User: How can a small protein grip a surface where aromatic rings and exposed backbone lie among charged side chains? My target is a PemK/MazF family toxin from a type II toxin-antitoxin system in Methanomicrobia, and the binder is a 70-residue minibinder.

Target: MWENLVKGDIVKIPLCHSDLVEAKARPALVLYHDLENRQLTVAYITSKTENLGPTDILITFDSPTCNTAGLPKTSVLKVHWLAVVKRIHVIDKYGEADDVLRVQANKIPHECLAI

Starting binder: QSAFLKDFSKKKLKEVLLSRLKGRIKYAKENGDKEKAKYYKELYELVKNNDVPKEKMMEILDEFYPEYFD

Structure prediction before any mutation:
């Protein structure tokens, strides 16, 4: 199940909140699918739009990007906020990153992950 | 941006909910999840063909997007 997930998919998956007390289901962008280990590398998506940093991408409600992503309101993709998760925990698929989002997001890993 | 928070009108909620359910049906079928596909299709038909109260549509959206409505 979910073996066909690819980079750019937007999924519903339990991820820990910043307080680390409980995992809540939230949207996340798939950046990599490790088929052998049945794991996903994902970036967090949040509805909190305050204090945008240099690795944050605003996804405005009712934009083509937001609609294609299947998100219900203005959201922020936090490209630096990464997690590796087991594929089995994916609850649902919300949508996909469109070309605009992919172009924006692809500029950021070079800037925040290169050492 | 504040318009988003004020513009959860009944008409807009219906448009958003139908759009997201349509995608969910597609993705459930692609994943081979016949039970989810049936469930989402039943909700789609309910919302599309009826004058569903705003509160009911918010309940459905809360089920799908629990982070967004807490």
């Amino acid at each position: 199940m979910w073996e066909n997930l690819v980079k750019g998919d937007i999924v519903k998956i339990p991820l820990c909140h910043s307080d680390l007390v409980e995992a809540k289901a939230r949207p996340a962008l798939v950046l990599y699918h490790d088929l052998e280990n049945r794991q996903l590398t994902v970036a967090y998506i949040t509805s909190k739009t305050e204090n945008l940093g240099p690795t944050d991408i605003l996804i405005t409600f009712d934009s083509p990007t937001c609609n294609t992503a299947g998100l219900p309101k203005t959201s922020v993709l936090k490209v630096h906020w990464l997690a590796v998760v087991k594929r089995i925990h994916v609850i649902d698929k919300y949508g996909e990153a469109d070309d605009v989002l992919r172009v924006q997001a692809n500029k950021i890993p070079h800037e925040c992950l290169a050492i | 941006q504040s318009a988003f928070l004020k513009d959860f009108s009944k008409k807009k909620l219906k448009e958003v909910l139908l759009s997201r359910l349509k995608g969910r049906i597609k993705y459930a079928k692609e994943n081979g999840d016949k039970e989810k596909a049936k469930y989402y299709k039943e909700l789609y038909e309910l919302v599309k063909n009826n004058d569903v109260p705003k509160e009911k549509m918010m309940e459905i959206l809360d089920e799908f997007y629990p982070e967004y409505f807490d």

Reply: It has to cover nonpolar surface while finding partners for the polar groups it takes out of water. All structures and binding outcomes here are computed, not measured. Each trial changes the binder and is compared with the baseline, the best design so far.

User: Is V16A worth it? V16, in helix 2, only grazes target F61.

Reply: Probably not; binding is predicted to fall sharply. Alanine makes no lasting contact and the binder shifts, parting its K12 from target F61 and its Y65 from target G70 and Y94. Valine's bulk may help seat the binder.

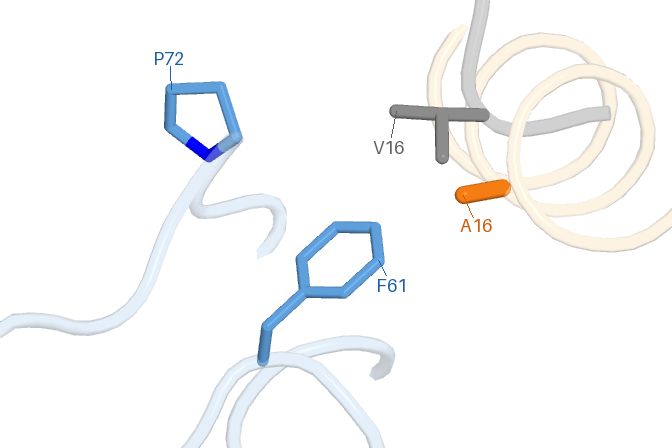
V16A beside target F61 and P72, with the old side chain gray, the new one orange and target residues blue. Throughout, dashed lines are the polar contacts of just the one model drawn; the discussion ignores those that don't recur across predictions.

User: Binder loop residue Y65 rests on target P72 and Y94 and hydrogen-bonds to the G70 backbone. What is the expected effect of Y65R?

Reply: It is expected to diminish binding greatly. The pose moves, and arginine meets target P72 and K73 without tyrosine's other contacts. Placing its positive charge near K73 probably adds to the cost.

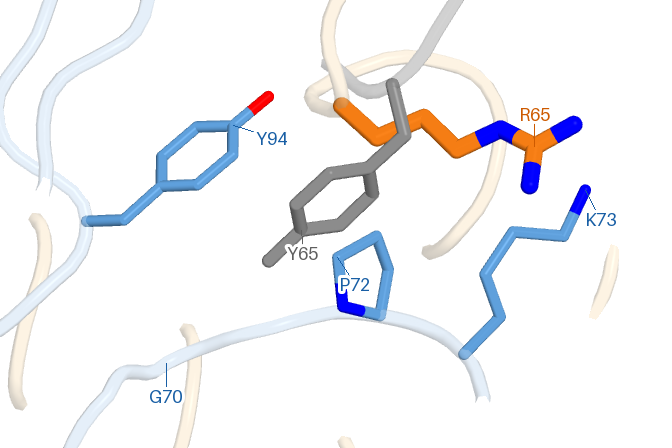
Y65R with target G70, P72, K73 and Y94.

User: In helix 2, Y27 lies along target K93, Y94 and G95, while loop residue E67 touches target R26. Would Y27W with E67K hold more firmly?

Reply: No, far less firmly in the prediction. No reliable pose emerges, so contacts cannot tell us which change is responsible.

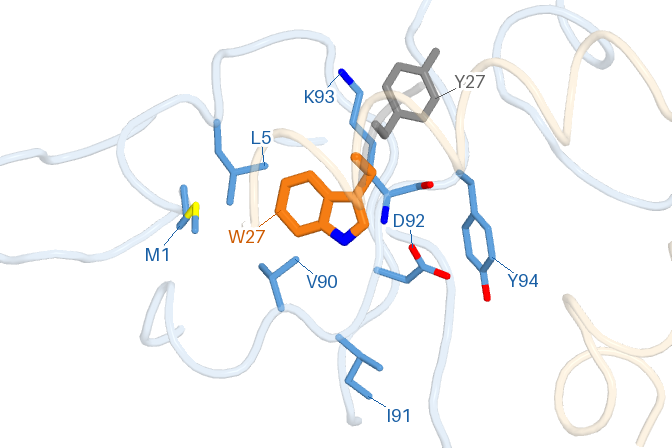
Y27W near target M1, L5 and V90 through Y94.

User: Is Y65V worthwhile, replacing the ring that sits against target P72 and Y94?

Reply: Probably not; a large loss of binding is predicted, and the binder's placement is uncertain. Valine presumably covers too little surface, and it has no hydroxyl to offer target G70.

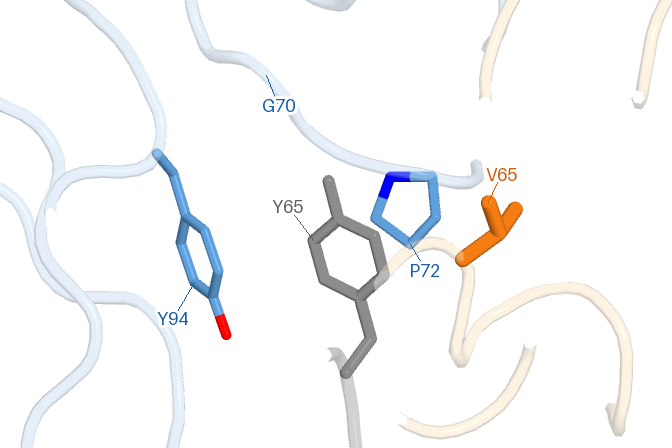
Y65V laid onto the baseline pose, with target G70, P72 and Y94.

User: What should I expect from Y65F with E67K, altering the tyrosine bonded to target G70 and the glutamate beside target R26?

Reply: Much weaker predicted binding, with no dependable pose. Removing the hydroxyl or putting lysine near arginine could each hurt, but this trial cannot separate them.

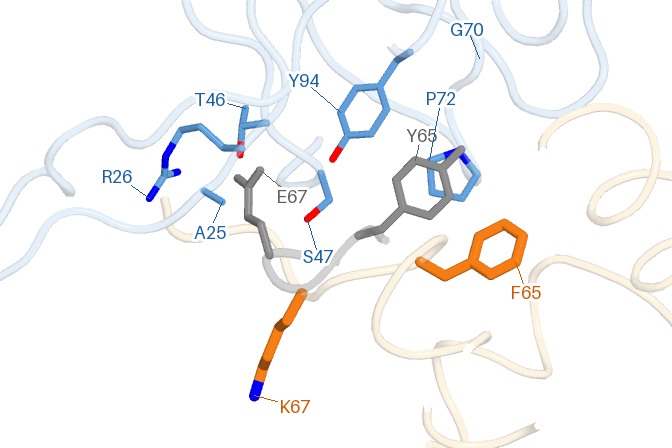
Y65F and E67K laid onto the baseline pose, near target R26, G70, P72 and Y94.

User: Binder loop residue P66 leans on target K12. Would P66K give a firmer hold?

Reply: No, a far weaker one is predicted, and the binder cannot be placed with confidence. Proline may hold the loop in a shape that fits here.

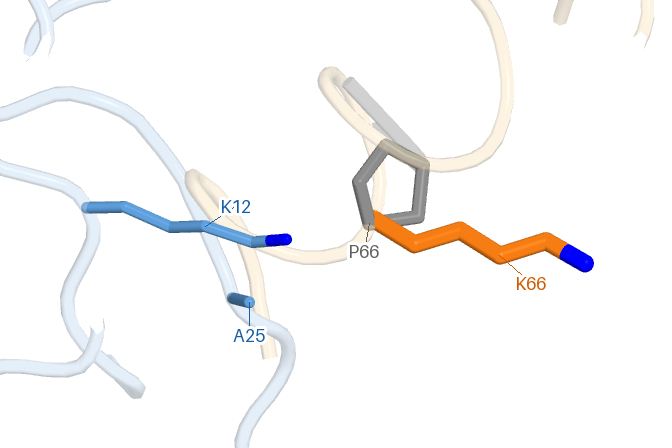
P66K laid onto the baseline pose, with target K12 and A25.

User: N31, in helix 2, touches target W2 and hydrogen-bonds to its backbone. Is N31K worth pairing with Y27W, at the ring over target K93 through G95?

Reply: Probably not; predicted binding drops steeply, with no trustworthy pose to inspect. Both pairs containing Y27W fare badly, which casts suspicion on the larger ring without isolating it.

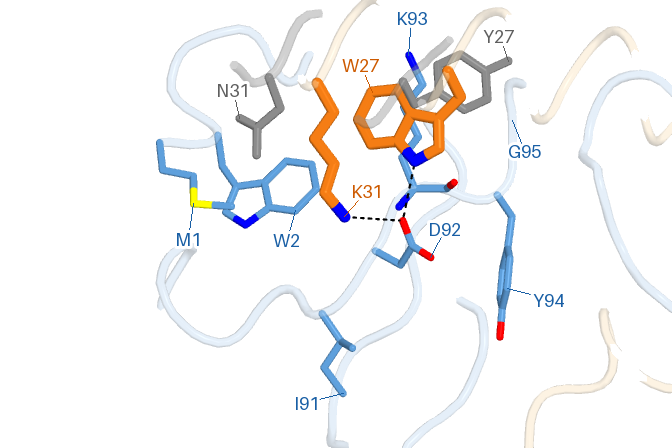
Y27W and N31K with target M1, W2 and I91 through G95.

User: R20, in helix 2, touches target G70 and hydrogen-bonds to N67 and the L71 backbone. Y40, in helix 3, touches and hydrogen-bonds to target D92. What is expected of R20Q with Y40A?

Reply: Binding is expected to diminish greatly. Glutamine lies against target G70 and P72 without arginine's hydrogen bonds, and alanine loses D92. Those losses probably outweigh a new backbone hydrogen bond between binder Y68 and target S47, though each change's share is unknown.

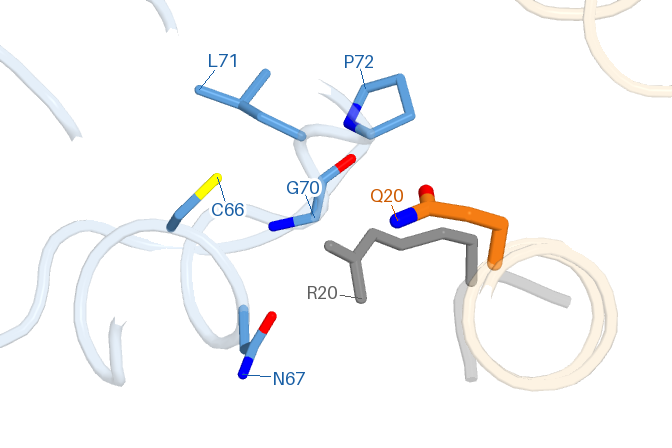
R20Q with target C66, N67, G70, L71 and P72.

User: K36, in helix 3, hydrogen-bonds to the backbone of target I91. Would the binder hold more firmly with K36S?

Reply: No, about as firmly as before in the prediction, so the baseline stays. Serine makes no steady contact, suggesting that this bond adds little, perhaps because water can replace it.

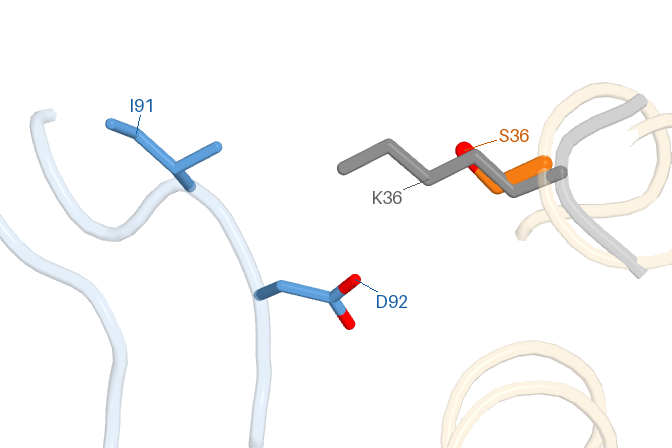
K36S with target I91 and D92.

User: R24, in helix 2, forms a salt bridge with target D92 and touches Y94. Is R24M worth it?

Reply: Probably, yes. A gain in binding is predicted, and R24M enters the baseline. Methionine rests against target D92, whose salt bridge passes to binder K36, while binder E67 pairs with target K24. A neutral side chain may be easier to bury here while a neighbor balances the charge.

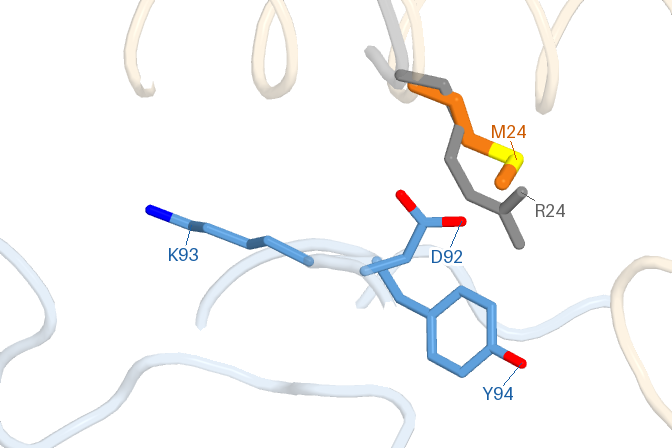
R24M with target D92, K93 and Y94.

User: E30, in helix 2, brushes target N4 and K93, and the binder's terminal D70 brushes target K73. What is the expected effect of E30W with D70E?

Reply: A large predicted loss of binding. Tryptophan meets target N4, while E70 finds no steady partner. Binder N31 loses target W2, and binder K36 loses its salt bridge. The bulky ring may disturb its neighbors, but neither change is tested alone.

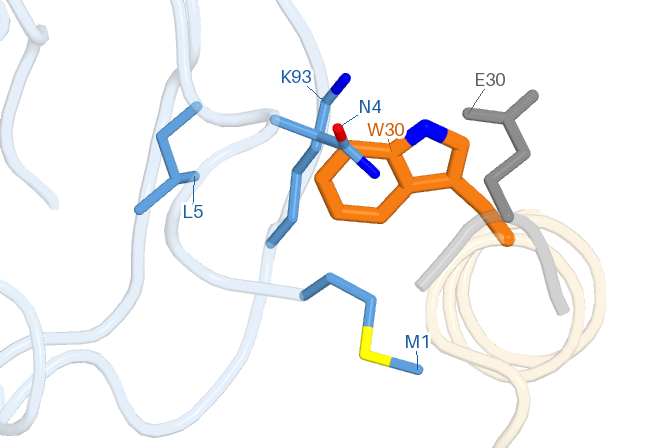
E30W with target M1, N4, L5 and K93.

User: Binder Y40 bonds to target D92, and F64, in helix 4, makes backbone hydrogen bonds to target K12 and Y94. Would Y40I with F64Q hold more firmly?

Reply: No, much less firmly, by prediction, and the pose is unresolved. Isoleucine cannot make tyrosine's hydrogen bond, and losing both rings might also unsettle the binder's fold.

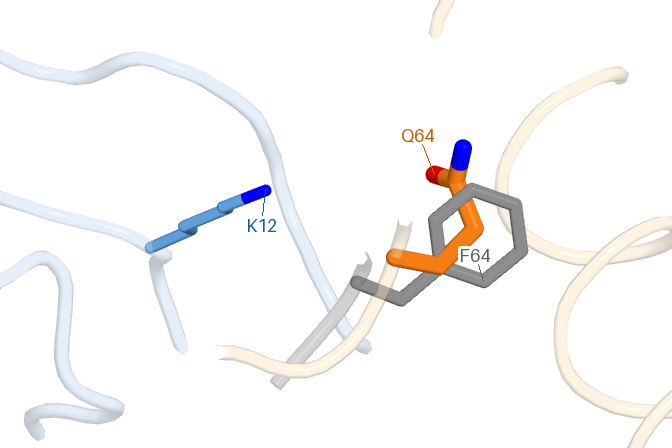
F64Q with target K12.

User: Binder loop residue F8 sits against target F61. Is F8L worthwhile?

Reply: Probably, yes. Predicted binding improves, and F8L joins R24M in the baseline. Leucine keeps the F61 contact, and binder N31 now reaches target M1. Leucine may fit the ring more comfortably, though the contacts do not clearly explain the gain.

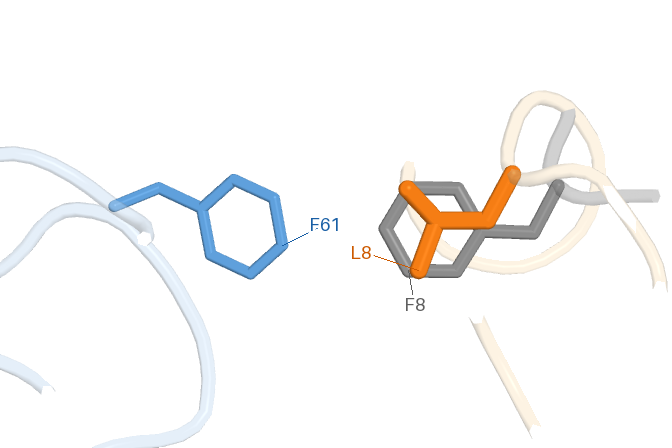
F8L with target F61.

User: Briefly, what should P66W do, replacing the proline against target K12?

Reply: It is expected to weaken binding greatly. Tryptophan lies on target K24 and A25 instead, and binder R20 loses a hydrogen bond to the backbone of target N67. As with P66K, losing proline's restraint on the loop is a plausible cause.

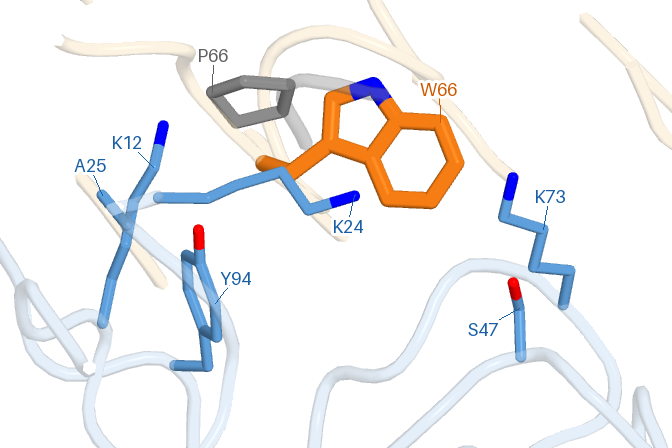
P66W with target residues including K12, K24 and A25.

User: Would F64V hold more firmly, at the position whose backbone bonds to target K12 and Y94?

Reply: No, less firmly in the prediction. Those bonds survive, but binder E67 trades its salt bridge with target K24 for contact with R26, and binder F4 leaves target K73. Despite some new contacts elsewhere, valine may support the surrounding structure less well than the ring.

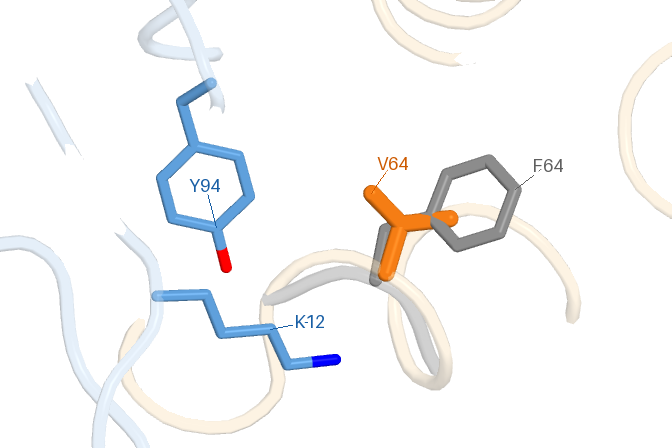
F64V with target K12 and Y94.

User: Is Y65F worth it alone? That tyrosine contacts target G70, P72 and Y94.

Reply: Probably not; binding is predicted to fall a long way. The ring still covers target P72 and Y94, but the bond to G70 is gone, as is binder N31's bond to target W2. Since only the hydroxyl is removed, its hydrogen bond looks important, consistent with every other replacement here.

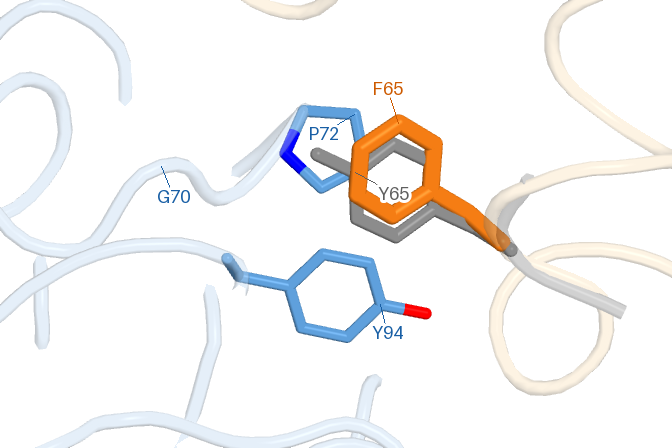
Y65F with target G70, P72 and Y94.

User: G23, in helix 2, has no steady target contact, and binder E67 forms a salt bridge with target K24. What is expected of G23L with E67G?

Reply: They are expected to enhance binding, and both enter the baseline. Leucine lightly touches target N67, T68, G70 and Y94, while glycine gives up the salt bridge. Binder Y27 gains a hydrogen bond to target E96, and binder R20 trades its bond to the target's N67 backbone for bonds to that side chain and the L71 backbone. Leucine may fill a gap and glycine may relax the loop, but neither can be credited separately.

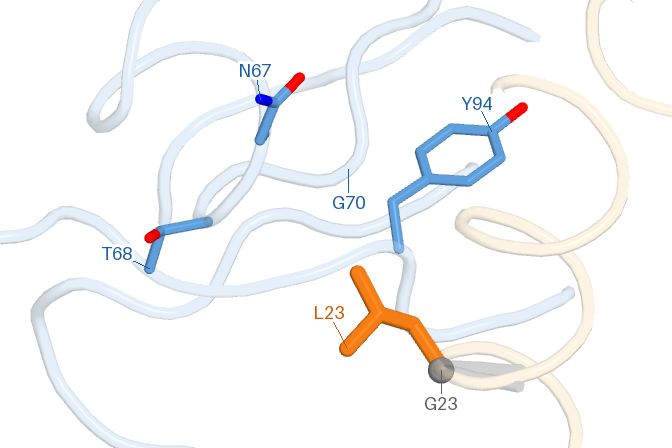
G23L with target N67, T68, G70 and Y94.

User: Binder Y27 now spans target K93 through E96 and hydrogen-bonds to E96. Would Y27K hold more firmly?

Reply: No, the predicted hold is far weaker. Lysine touches target K93 and G95 but forms no salt bridge with E96, and binder N31 loses its bond to target W2. A flexible chain probably cannot replace tyrosine's flat face and hydroxyl.

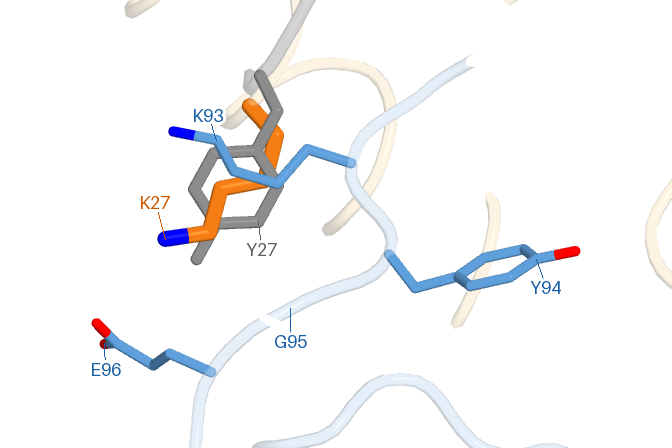
Y27K with target K93, Y94, G95 and E96.

User: Which design comes out best overall?

Reply: The one carrying F8L, G23L, R24M and E67G. Its predicted binding is far better than the start's, and its interface is modelled with confidence.

Final binder: QSAFLKDLSKKKLKEVLLSRLKLMIKYAKENGDKEKAKYYKELYELVKNNDVPKEKMMEILDEFYPGYFD

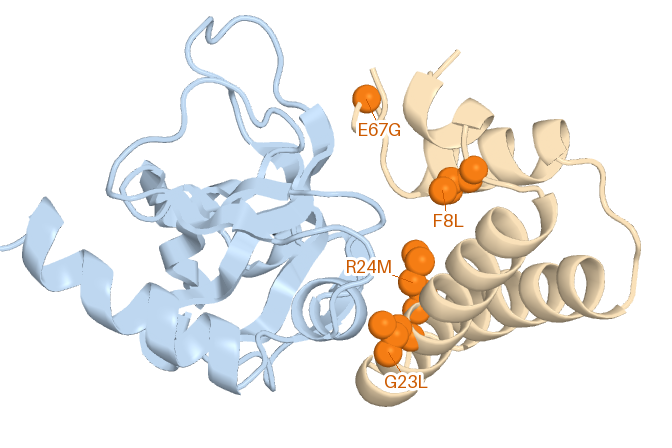
The final complex, with the target pale blue, the binder pale orange and side chains that differ from the start as orange spheres.

User: What does this target want from a binder?

Reply: The predictions favor tyrosines that both cover surface and hydrogen-bond: binder Y65 at target G70, P72 and Y94, and binder Y27 along target K93 through E96. Nearby, they favor proline at binder position 66 and phenylalanine at 64. Binder Y68 also lies against target P27, S47, P72 and K73, though no trial tests it.

Around target F61, they favor medium-sized nonpolar side chains, the binder's L8 and V16. Methionine is preferred to arginine at binder position 24, and L23 and G67 are favored as a pair. Hydrogen-bond donors serve the polar spots, with binder R20 at target N67 and L71 and binder Y40 at target D92, although that evidence comes only from paired changes.

The predictions argue against removing the binder's Y65 hydroxyl, replacing P66, shrinking V16 or F64, or putting a positive side chain at 27 or 65. Added tryptophan also fares poorly wherever it is tried, alone or paired.